# Antibody Fv variants against prefoldin subunit alpha

The target is prefoldin subunit alpha from Syntrophoarchaeum: MGGNIDREKIQGMIARLRQLQVQTESYTHQIAAVQASLTDHEKAIQTLSAVEKMDEGGELLVSVGAGAAIYATLARRDKVIIGLGGGVSAEKNLKEAVEILTKRQEELSESHKRLTEMLANVEAEAQKIEREMQAISAQIEQQRQG

The starting Fv, numbered sequentially along each chain, is: VH: QVQLQESGPGLVKPSETLSLTCTVSGFPARFMEIHWVRQAPGKGLEWLGVINPIEETDYNTPFTSRLTISVDTSKNQFSLKLSSVTAADTAVYYCARLTLLKFSHWGQGTLVTVSS VL: EIVLTQSPDFQSVTPKEKVTITCRASQSVDPYFHWYQQKPDQSPKLLIKHVSLPESGIPSRFSGSGSGTDFTLTINSLEAEDAATYYCQQHDEYPLTFGQGTKLEIK

All structures and binding changes here are computed, and none has been measured.

## Variant 1

The heavy chain (H:) takes G to T at position 26 and L to R at position 101, with the light chain (L:) unchanged. H:G26 grazes Q134 and H:L101 rests against E25 (target residues carry no prefix). The variant is predicted to bind less strongly than its parent, the starting design. No reliable pose emerges, so we cannot tell whether arginine pairs with E25 or which mutation is responsible.

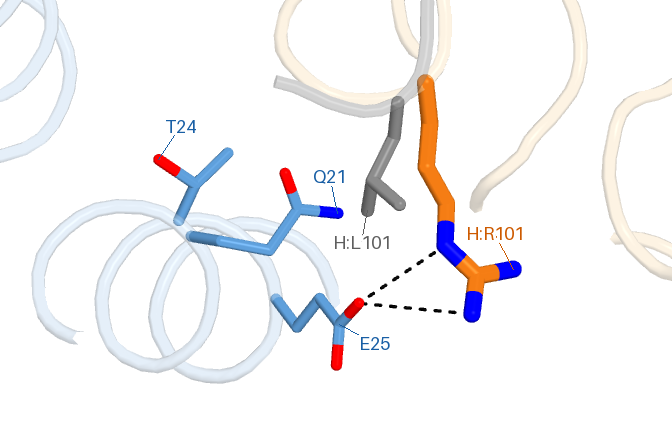
L to R at H:101 near Q21, T24 and E25, with the old side chain gray, the new one orange and target residues blue. Throughout, dashed lines are the polar contacts of just the one model drawn; the description keeps to bonds found in a majority of the models.

## Variant 2

F to R at position H:31 comes with L to Y at position L:53. The phenylalanine covers I10 and I14, and the leucine meets T116 and L119. The prediction flags this pair as probably looser than the parent. The pose is uncertain, though a charge would plausibly suit two isoleucines poorly.

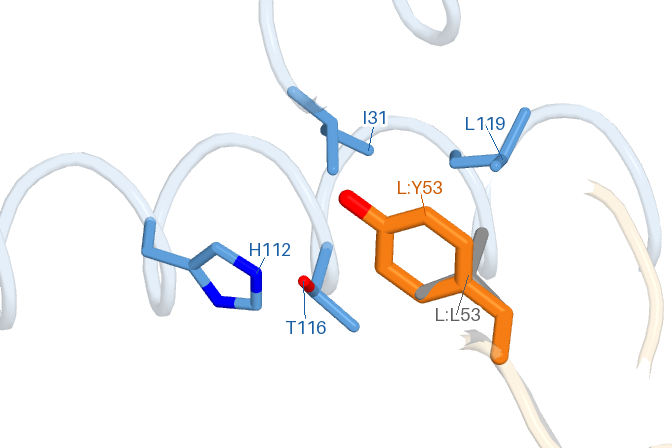
L to Y at L:53, overlaid on the parent's pose beside I31, H112, T116 and L119.

## Variant 3

L to F at position H:98 changes a CDR-H3 residue with no persistent target contact. It makes predicted binding much stronger, and this variant becomes the parent. H:F98 has no steady contact either, but H:L101 now reaches T24 and L:Y32 hydrogen-bonds to E25. I suspect an indirect effect, with the ring bracing the neighboring loops.

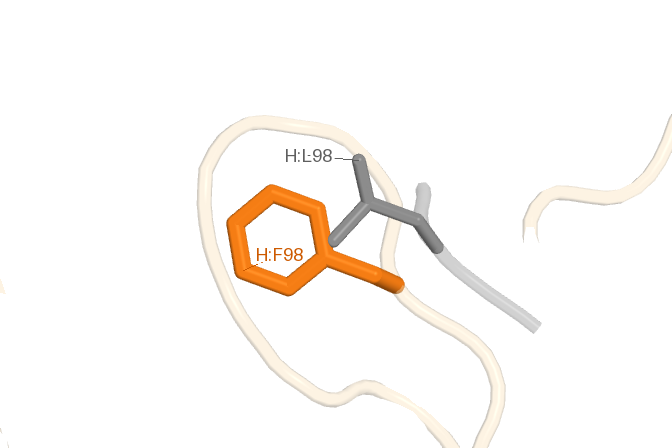
L to F at H:98, with no target residue close enough to draw.

## Variant 4

R to L at position H:97 accompanies L to H at position H:100. The arginine forms a salt bridge with E130, while the leucine lies against Q21 and E123. Together they seem to diminish predicted affinity sharply. There is no dependable pose. Leucine cannot keep the salt bridge, but the histidine may contribute too.

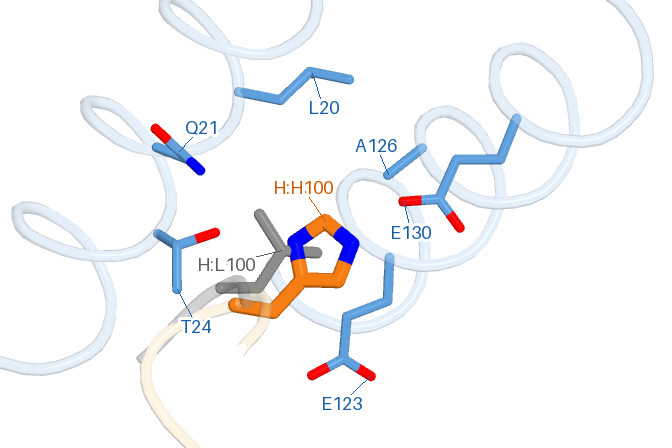
L to H at H:100, overlaid on the parent's pose near Q21, E123 and E130.

## Variant 5

F to V at position H:31 is paired with L to Y at position L:53. In this parent, H:F31 spans I10, I14 and M133, and L:L53 only brushes I31, H112, T116 and L119. After these mutations, the Fv is expected to bind far more loosely.

Valine keeps I14 and M133 but misses I10. Tyrosine settles on T116, while L:P31 and L:Y32 both lose H29. An underfilled hydrophobic patch and a displaced light chain are both plausible causes.

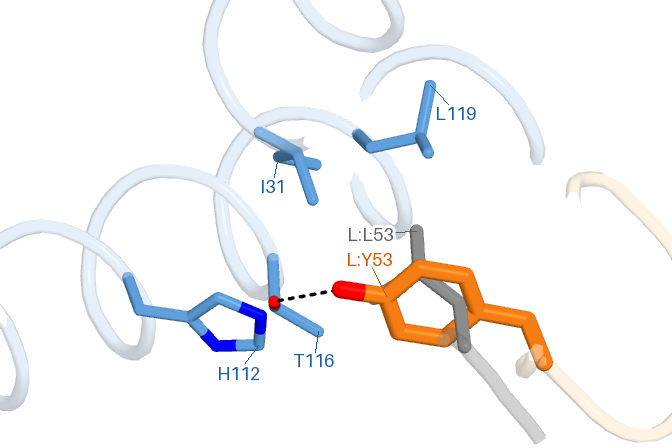
L to Y at L:53, with I31, H112, T116 and L119.

## Variant 6

R to E at position H:97 replaces the partner of E130, and L to T at position H:101 replaces the side chain lying across T24 and E25. The modelled interaction loses a great deal of strength against the parent. Without a trustworthy pose, I can only infer that glutamate repels E130 and that threonine offers less nonpolar surface.

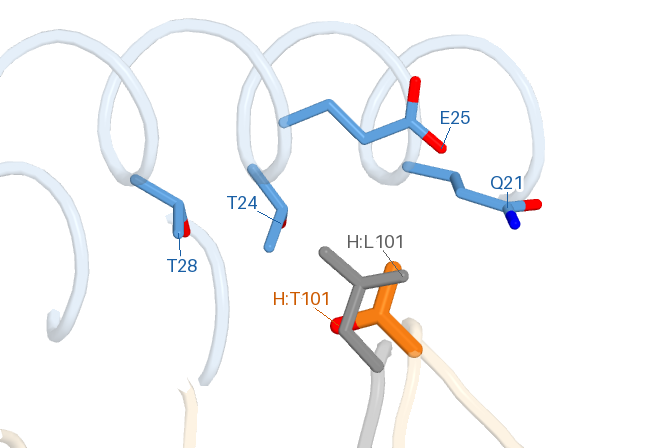
L to T at H:101, with Q21, T24, E25 and T28.

## Variant 7

Here we have F to L at position H:27 and L to I at position H:100. H:F27 contacts E130 and M133, and H:L100 contacts Q21 and E123. Assessed for binding, the variant is predicted to hold more strongly than the parent, and both mutations carry forward.

H:L27 sits on M133 and Q134. H:I100 meets Q21 and T24, and its backbone hydrogen-bonds to Q21. Nearby, H:V2 gains Q134 and H:L101 gains Q21. The β-branched isoleucine may seat CDR-H3 better on the helix, though this variant cannot separate the two mutations.

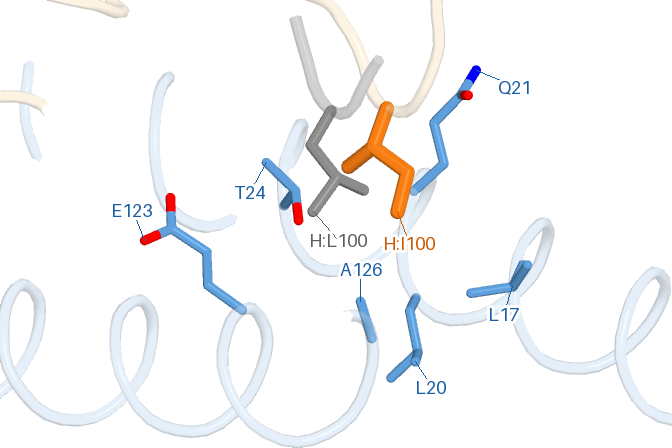
L to I at H:100, with L20, Q21, T24 and E123 among its neighbors.

## Variant 8

G to Y at position H:26 comes with L to D at position H:27. The glycine skims Q134 and S137, and the leucine leans on M133 and Q134. This pair is flagged as probably far looser in the prediction.

Tyrosine finds no stable partner, while aspartate touches Q134 and hydrogen-bonds to it. H:F31 picks up M133, but H:V2 leaves Q134 and H:I100 loses its hydrogen bond. The new polar contact apparently cannot make up for the other changes.

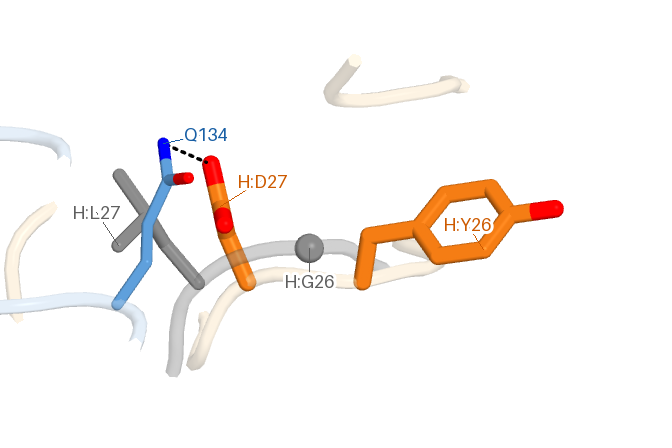
G to Y at H:26 and L to D at H:27 beside Q134, with the parent overlaid on the new pose.

## Variant 9

L to D at position H:27 now appears alone, again replacing the leucine against M133 and Q134. It makes computed binding much weaker. No convincing pose results, but aspartate is sufficient for a large loss. A short acid is probably costly to bury beside M133 and the acidic E130.

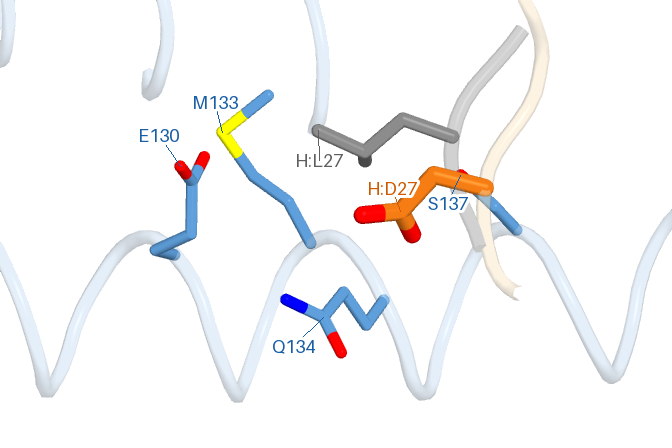
L to D at H:27, overlaid on the parent's pose with E130, M133, Q134 and S137.

## Variant 10

I to E at position H:54 is combined with L to V at position L:53. The isoleucine has no lasting target contact, and the leucine touches L119. The pair seems to enhance predicted affinity, giving us a new parent.

H:E54 remains without a steady partner, while L:V53 meets both I31 and L119. H:K102 gains a salt bridge to E123, H:P28 reaches S137 and H:F31 reaches M133. H:Q1 and H:V2 release Q134, and H:I100 loses its backbone bond to Q21. Compact valine may let the Fv settle differently across the helices, but neither mutation is tested alone.

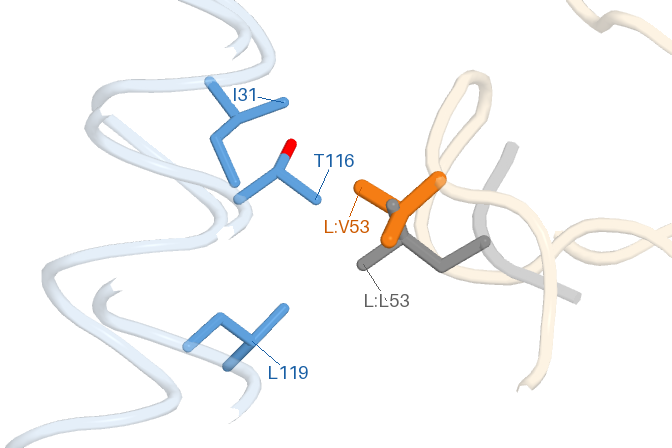
L to V at L:53, with I31, T116 and L119.

## Variant 11

L to F at position H:27 accompanies N to D at position H:52. H:L27 now rests on E130, and H:N52 has no consistent target contact. After both mutations, the Fv is expected to bind about as before, so the parent stays. The ring covers E130 and M133 while H:P28 loses S137, perhaps an even trade. H:D52 finds no regular partner.

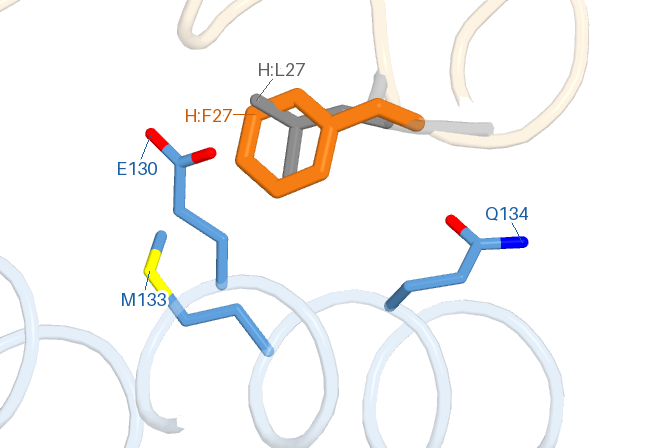
L to F at H:27, with E130, M133 and Q134.

## Variant 12

L to F at position H:27 is the sole mutation, replacing the leucine on E130. The computed interaction keeps roughly the strength of the parent, which is retained. Phenylalanine lies on M133 instead. Either hydrophobe seems acceptable, which hints that H:I100 drove the gain in variant 7, although the background has since changed.

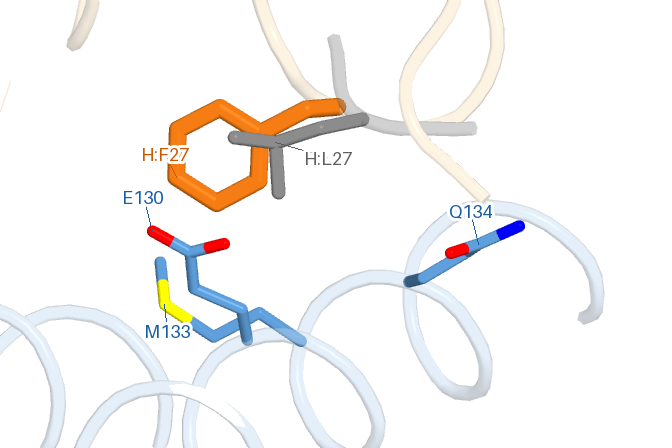
L to F at H:27, beside E130, M133 and Q134.

## Variant 13

R to P at position H:30 joins L to V at position H:101. The arginine just reaches S137, and the leucine covers T24 and E25. The variant is predicted to bind far less strongly than the parent.

Proline makes no steady contact, and valine holds only T24. The bridge from H:K102 to E123 disappears, though H:E54 gains one to R18. Valine may be too short, or proline may distort CDR-H1.

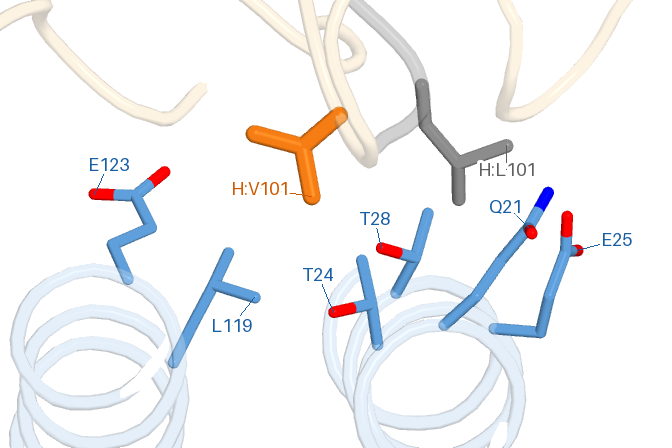
L to V at H:101, with neighbors including T24, E25 and E123.

## Variant 14

P to L at position H:28 alters a residue resting on S137. The prediction flags it as probably indistinguishable from the parent, and it is not kept. Leucine touches S137 and I140 and makes a backbone hydrogen bond to S137, while H:Q1 and H:V2 regain Q134. Losing the bridge between H:K102 and E123 may offset these additions.

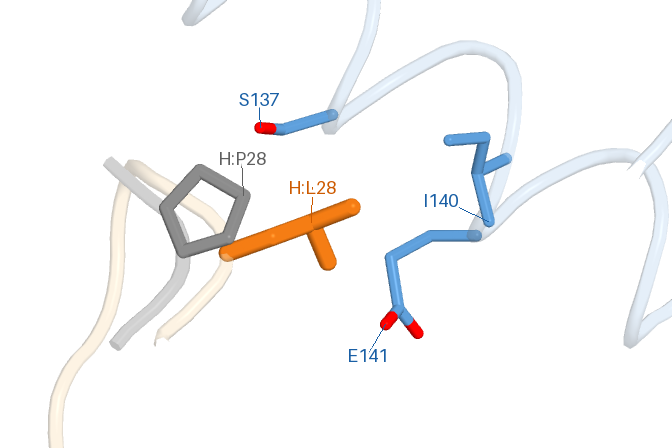
P to L at H:28, with S137, I140 and E141.

## Variant 15

P to M at position H:28 replaces the same proline against S137. It makes predicted binding essentially no different, and the parent stands. Methionine keeps S137, and H:K102 again loses E123. This position appears to tolerate several nonpolar shapes.

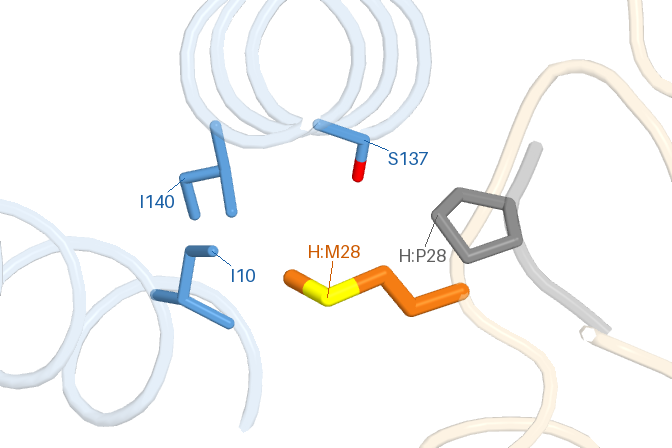
P to M at H:28, with I10, S137 and I140.

## Variant 16

S to G at position L:52 changes a serine that lies against Q35 and hydrogen-bonds to the target's H112. It seems to diminish modelled affinity, so serine stays. Glycine only grazes those residues. The missing hydroxyl is the likely reason, perhaps along with a more flexible CDR-L2.

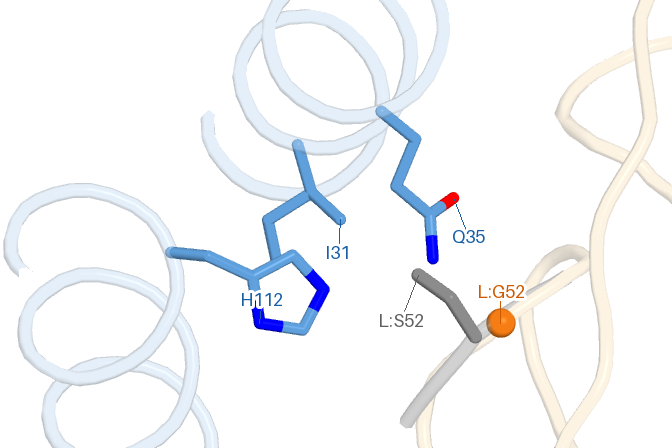
S to G at L:52, with I31, Q35 and H112.

## The final design and what the predictions favor

The best design is variant 10, predicted to bind far more strongly than the start: VH: QVQLQESGPGLVKPSETLSLTCTVSGLPARFMEIHWVRQAPGKGLEWLGVINPEEETDYNTPFTSRLTISVDTSKNQFSLKLSSVTAADTAVYYCARFTILKFSHWGQGTLVTVSS VL: EIVLTQSPDFQSVTPKEKVTITCRASQSVDPYFHWYQQKPDQSPKLLIKHVSVPESGIPSRFSGSGSGTDFTLTINSLEAEDAATYYCQQHDEYPLTFGQGTKLEIK

It differs from the start by carrying H:L27, H:E54, H:F98, H:I100 and L:V53.

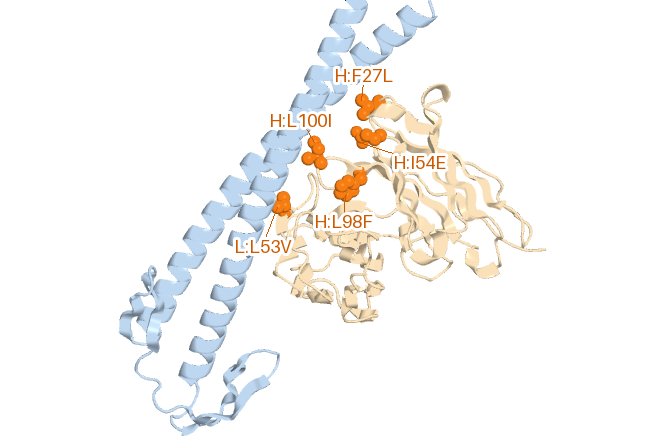
The final complex, with the target pale blue, the binder pale orange and side chains that differ from the start as orange spheres.

The predictions favor hydrophobic side chains sized to this helical surface: phenylalanine at H:31 over I10, I14 and M133, leucine or phenylalanine at H:27, isoleucine at H:100 on T24, leucine at H:101 across T24 and E25, and valine at L:53 against I31 and L119. Phenylalanine at H:98 gives the clearest single gain, apparently from behind the interface, while H:28 is permissive.

Among polar contacts, they favor serine at L:52 for H112. The best model also pairs H:R97 with E130, H:K102 and L:K49 with E123, and L:Y32 with E25 and H29.

They most directly disfavor aspartate at H:27 and glycine at L:52. On the less certain evidence of paired mutations, they also argue against removing the positive charge at H:97, putting tyrosine at L:53, or placing smaller or charged residues at H:31 and H:101.